User: The target is the nattectin-like galactose-specific lectin of Neocloeon triangulifer.

Target sequence: MKTKGATLIILCICIAGFLPGNGKADSAIGAVVELMISNCVKVYDRLNIGVTETGTYLFTTQYLTWDEARQYCKGLGLELATTDTKLKTDVIFEEALDKFKNETARFWTSGSDKGRKPGKFFWSNGNALNESLWLSGQPKNVNDKEPSCITLRKGGLGDCPCSVRRRTVCEYIE

Starting nanobody: QVQLVESGGGLVQVGGSLRLSCVVSGSSVRFATFGWYRQAPGKRREMVADIKFPNRTKYAGSVKGRFTISRDNAKKTSYLQMNNVKPEDTGVYYCRLRKDGEYWGQGTQVTVSS

Here is the predicted structure of the unmutated complex.
Amino acid sequence: MKTKGATLIILCICIAGFLPGNGKADSAIGAVVELMISNCVKVYDRLNIGVTETGTYLFTTQYLTWDEARQYCKGLGLELATTDTKLKTDVIFEEALDKFKNETARFWTSGSDKGRKPGKFFWSNGNALNESLWLSGQPKNVNDKEPSCITLRKGGLGDCPCSVRRRTVCEYIE
Amino acid sequence: QVQLVESGGGLVQVGGSLRLSCVVSGSSVRFATFGWYRQAPGKRREMVADIKFPNRTKYAGSVKGRFTISRDNAKKTSYLQMNNVKPEDTGVYYCRLRKDGEYWGQGTQVTVSS
């Protein structure tokens, strides 16, 4: 299977990661590096990839169930994003807002109560959800008939039945 | 430890210009977010501008078109260019760096006189 998009993304990240800061604008090498970074950012924007202070994320516009979203991220060599700190929730949603201009958007994360007691949420890394990250009135879809999955929203987290279709945010693995 | 030092504040006449600087030590800034905030006496601290990687900017409506935020990652510095200043721009201006946490400078006073 060809991973042309993943290969290009890796190259851009490697170039940006090798430089302390953005380089110096007053040298010929620094100017070339700044141009390469600018072009990488343009490619990232076209691919809905955001490079942030908490990591690099891919946002989808298609609507998927939680299981479909998990498989989509894994098929690209990524994971559903783990939004386990206030900083990450804020940073990732700000990036999504910049790309889509939609304050009511909801994105699947790695968090769910699948395979656990209803309402016992865990991230894909095995850590329990920090309950302080819930938006007011959340969670509200916990029941014993089907699992609930965590969505990233403006200002924090909410839940949806894992069978509902939402947009997705994948996280690049270091 | 991360430290932020603002400079460039002072007295400026209405309609004039002033440039603020914020120098960061103890951290890289390439992927971080710089912000400038201000606080007038008796008022809450409010966002003025921020700049995210690589150079995406946002401005408060009250300063849009008059103020410009920029950054120089090699110098670990953010700038706030304040043009066509108004009396309502008077206040203490604070630099903010968001990275693995949130860091603030001590502030620099800007006073706009008529």

Model: All structures and changes in binding described here are predicted, not measured.

User: Numbering each chain sequentially, binder Phe31 in CDR1 rests against target Val51, and Lys99 in CDR3 grazes target Glu53 and Leu87. What do F31R and K99S do?

Model: Predicted affinity rises, and this mutant becomes the reference. Arg31 hydrogen-bonds to target Thr56 and the backbone of Thr52 and Gly55, while Ser99 stays peripheral. The binder repositions, losing some contacts elsewhere. The new bonds plausibly outweigh those losses, though neither substitution is tested alone.

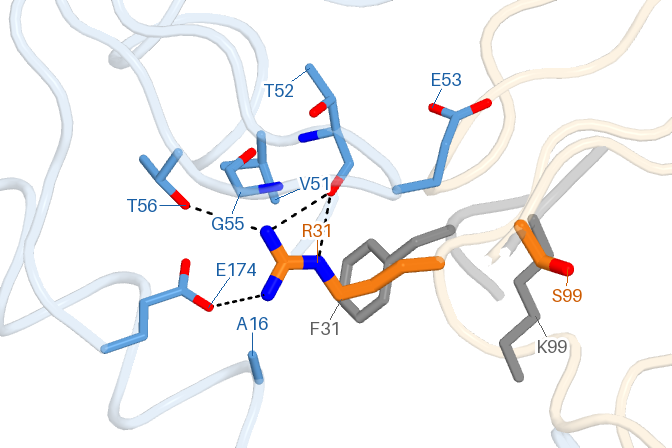
F31R and K99S near target Val51, Thr52, Gly55 and Thr56, with old side chains gray, new ones orange and target residues blue. The close-ups each come from a single predicted structure, whose polar contacts are dashed; a bond that most other predictions lack is treated as absent in the text.

User: Pro54 in CDR2 now lies against target Ile37 and Val41. What about P54G?

Model: Predicted binding is improved, so P54G joins the reference. Gly54 makes little contact, but the binder resettles: Phe53 meets target Ile37 and Val41, and Lys52 regains a salt bridge to target Asp98. Removing the rigid proline ring may let the neighboring phenylalanine reach this hydrophobic helix surface.

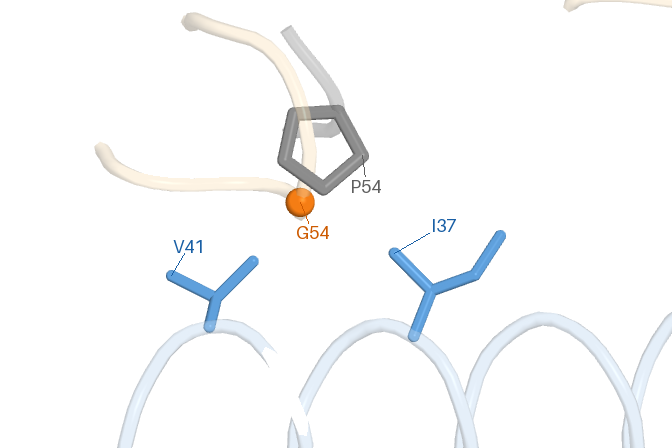
P54G beside target Ile37 and Val41.

User: Arg31 has its hydrogen bonds plus a salt bridge to target Glu174, and Gly54 skims that helix. How do R31H and G54L fare?

Model: Predicted affinity falls sharply. The shorter His31 loses arginine's polar contacts. Leu54 meets target Val41 and Tyr44, but binder Phe53 leaves the helix. Both substitutions may contribute.

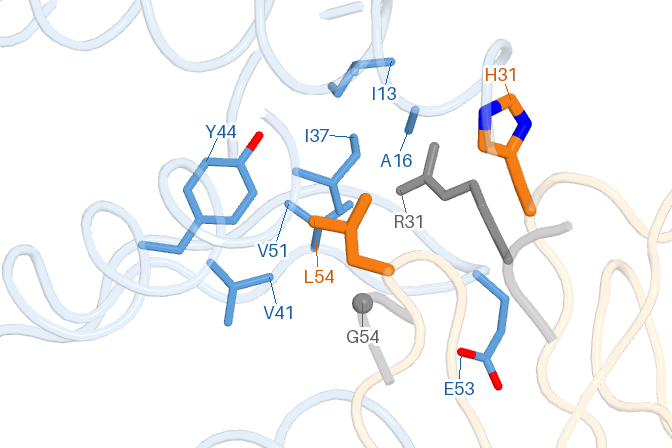
R31H and G54L with target Ile37, Val41, Tyr44 and Glu53.

User: Ala32 in CDR1 only brushes target Glu53. What happens with A32F?

Model: It is computed to be strongly unfavorable. Phe32 finds no lasting partner, and the binder moves, taking Phe53 off target Ile37 and Val41. The added bulk probably disturbs how the loops sit.

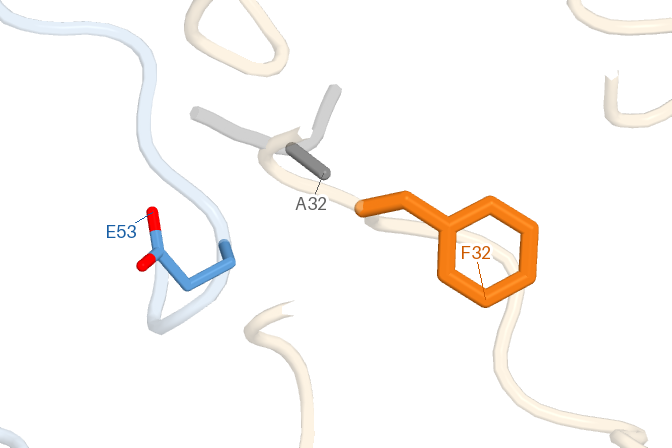
A32F near target Glu53.

User: Thr33 in CDR1 hydrogen-bonds to target Glu53. And T33N?

Model: Predicted affinity decreases. Asn33 loses that bond, and binder Lys52 trades target Glu94 for Glu95. Asparagine can also donate hydrogen bonds, so threonine's particular reach and geometry seem to matter.

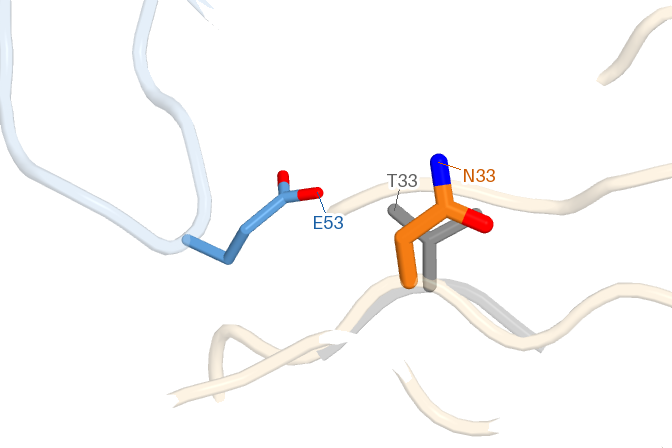
T33N beside target Glu53.

User: What about T33K with F53R? Thr33 bonds to target Glu53, while Phe53 in CDR2 covers target Ile37, Val41 and Val51.

Model: Predicted binding is greatly reduced. Lys33 forms a salt bridge with target Glu94, and Arg53 with target Glu34, but the binder reorients and Arg31 loses its hydrogen bonds. New charge pairs apparently cannot replace the reference's hydrophobic and polar fit.

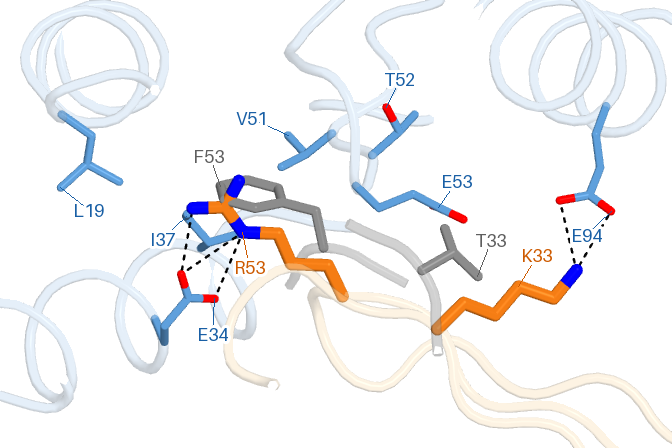
T33K and F53R with target Glu34, Val51, Glu53 and Glu94.

User: Arg98 in CDR3 lies along target Leu87 and Val91 and forms salt bridges with target Glu53 and Glu94. What does R98N do?

Model: It is predicted to be highly deleterious. The mutant cannot be placed reliably, so its contacts are unknown. Asparagine lacks both the charge and the long aliphatic stem that likely suit this acidic, partly hydrophobic site.

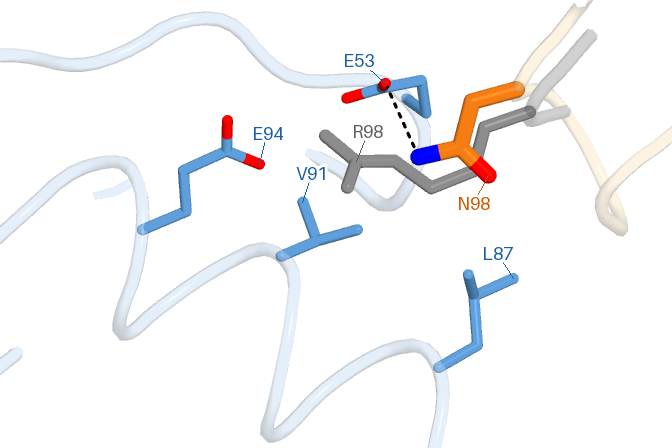
R98N with target Glu53, Leu87, Val91 and Glu94.

User: Gly54 skims target Ile37, Ser38 and Val41, and Asp100 in CDR3 grazes target Leu87. How about G54S with D100Q?

Model: Predicted affinity decreases steeply. Ser54 contacts target Val41, and Gln100 hydrogen-bonds to the backbone of target Glu53. However, binder Phe53 and Arg56 lose target Val41, and Lys52 loses target Asp98. Even a small side chain at 54 may displace its neighbors, although D100Q could share responsibility.

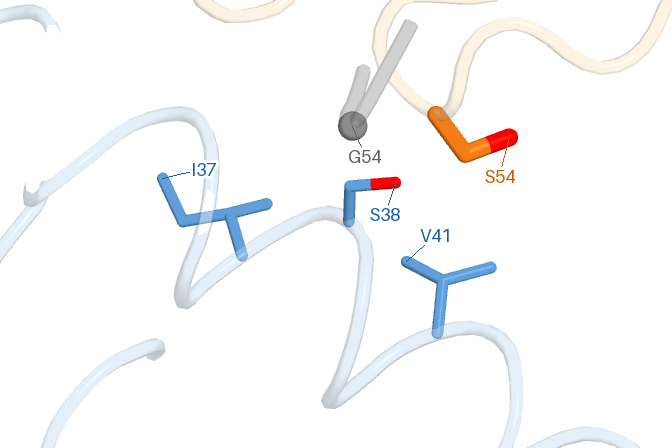
G54S beside target Ile37, Ser38 and Val41.

User: Phe53 covers the hydrophobic patch around target Val41, and Arg98 pairs with target Glu53 and Glu94. What follows from F53D and R98T?

Model: The pair is computed to be very unfavorable, and no dependable binding arrangement emerges. Putting a carboxylate at a hydrophobic patch and removing a positive charge from an acidic site could each be costly.

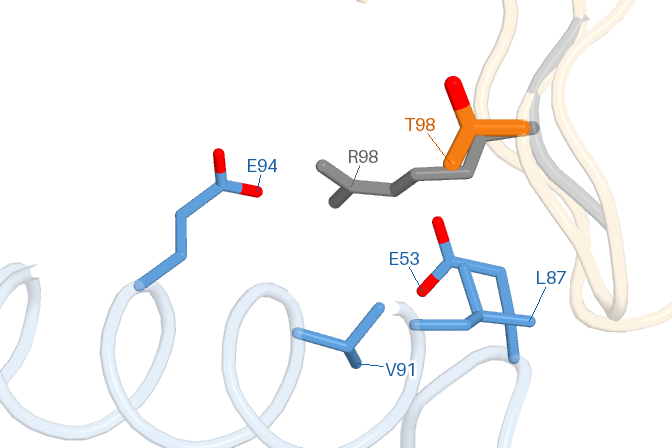
R98T, overlaid on the reference pose, with target Glu53, Leu87, Val91 and Glu94.

User: Gly101 in CDR3 has only glancing contact with target Leu87. What about G101Q?

Model: Predicted binding is essentially unchanged, and the reference keeps glycine. Gln101 hardly engages target Leu87 either, suggesting that this position has room for a side chain but offers glutamine no useful partner.

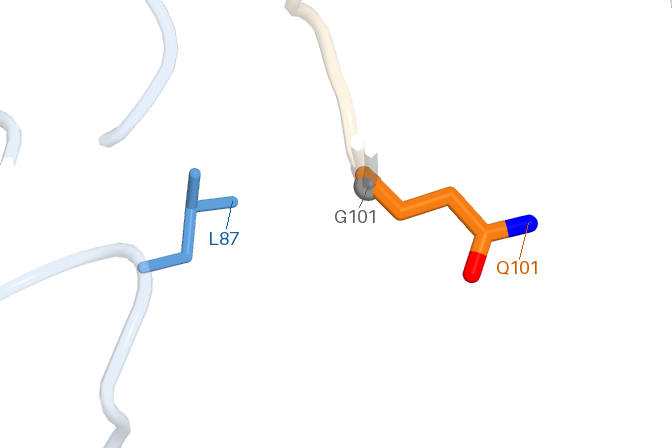
G101Q near target Leu87.

User: Returning to Gly54, which skims the target helix around Val41, what does G54L do alone?

Model: Predicted affinity falls. Leu54 nestles against target Ile37, Val41 and Tyr44, but binder Phe53 loses its hold on that helix. The repositioning also separates Lys52 from target Asp98 and brings binder Asp50 near the like-charged target Glu94. Leucine appears to compete with Phe53 for the same surface. The larger loss when R31H accompanies it suggests that histidine carries its own cost.

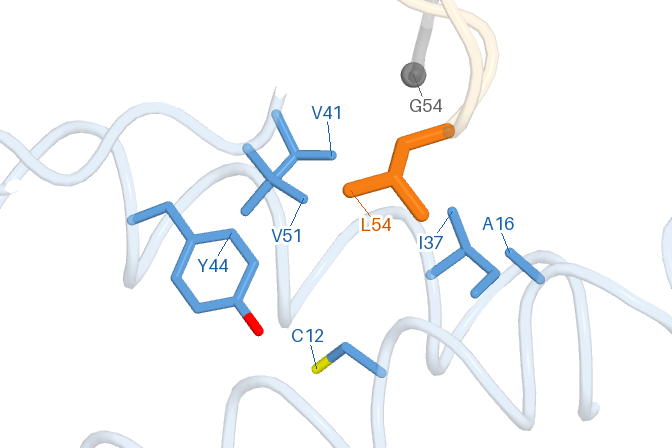
G54L with target Ile37, Val41 and Tyr44.

User: And R31F with G54Y? Arg31 bonds to target Thr52, Gly55, Thr56 and Glu174, whereas Gly54 scarcely meets the helix.

Model: Predicted binding is reduced substantially. Phe31 contacts target Gly17 instead of those polar partners, and Tyr54 sits against target Val41 as binder Phe53 leaves the helix. Lost hydrogen bonds and crowding probably both contribute.

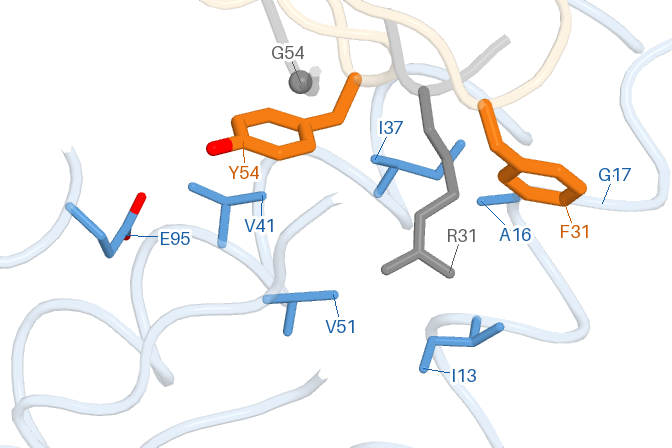
R31F and G54Y with target Gly17, Ile37, Val41 and Val51.

User: Suppose R31F replaces that same hydrogen-bonding arginine alongside S99R, where serine grazes target Glu53 and Leu87?

Model: This mutant is predicted to be deleterious. Phe31 lies against target Ala16 and Val51, while Arg99 remains marginal. Since contacts at 99 hardly change, losing Arg31's polar network is the likelier cause, though it is not isolated.

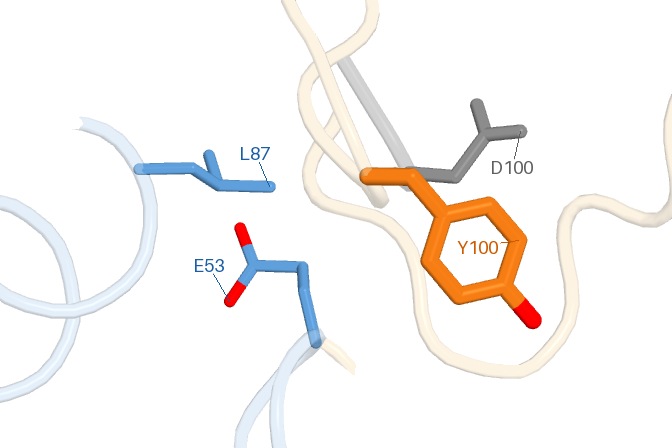

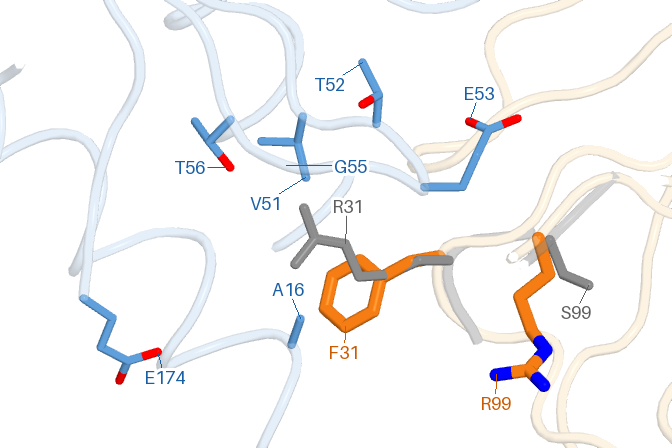

R31F and S99R with target Ala16, Val51, Thr56 and Glu174.

User: What about R31G with S99N, given Arg31's polar network and Ser99's light contact with target Glu53 and Leu87?

Model: Predicted affinity falls markedly. Gly31 only brushes target Glu53, and Asn99 stays peripheral. The binder moves, parting Lys52 from target Asp98 and bringing Asp50 near target Glu94. Arg31 may therefore help orient the binder, although S99N could contribute.

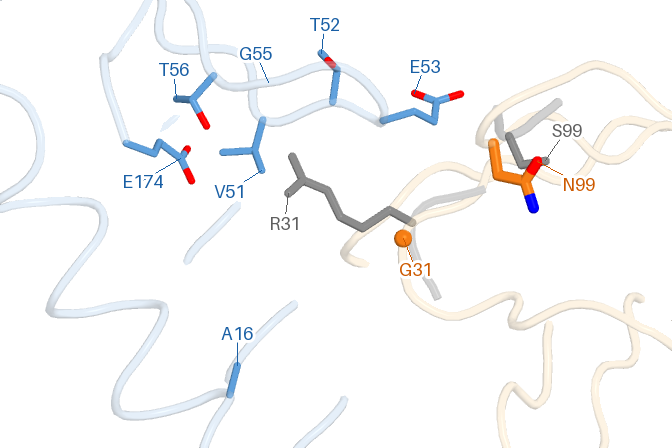
R31G and S99N with target Thr52, Glu53, Gly55, Thr56 and Glu174.

User: Going back to the mutant that comes between the two R31F pairs, Phe53 covers target Ile37, Val41 and Val51, and Asp100 grazes target Leu87. What do F53Q and D100Y do?

Model: They are computed to be strongly unfavorable, leaving no trustworthy placement and so no contacts to explain the result. Losing the aromatic ring at 53 is a plausible cause, but D100Y is not tested separately.

User: Which design is best overall, and what does this target want?

Model: The best carries F31R, P54G and K99S, with a confidently modelled interface and predicted binding far better than at the start.

Final nanobody: QVQLVESGGGLVQVGGSLRLSCVVSGSSVRRATFGWYRQAPGKRREMVADIKFGNRTKYAGSVKGRFTISRDNAKKTSYLQMNNVKPEDTGVYYCRLRSDGEYWGQGTQVTVSS

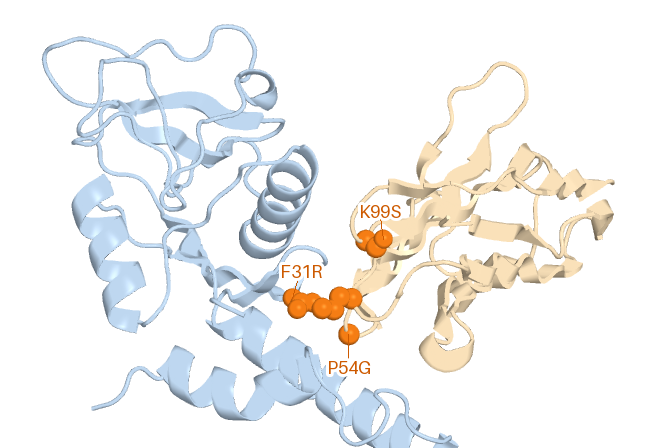
The final complex, with the target pale blue, the binder pale orange and side chains that differ from the start as orange spheres.

The predictions favor positive charges around a hydrophobic contact. Binder Arg98 pairs with target Glu53 and Glu94 while lying along Leu87 and Val91, and binder Lys52, Arg56 and Lys58 engage the target's acidic Glu94, Glu95 and Asp98. In CDR1, position 31 suits a long, charged hydrogen-bond donor such as arginine, and position 33 suits threonine's short hydroxyl side chain. Aromatic Phe53 covers target Ile37, Val41 and Val51, with Gly54 apparently leaving it room.

They disfavor bulk at binder positions 32 and 54, shortening Arg98 and, judging from paired substitutions, replacing Arg31 or making position 53 polar. New contacts that displace these existing ones are best avoided.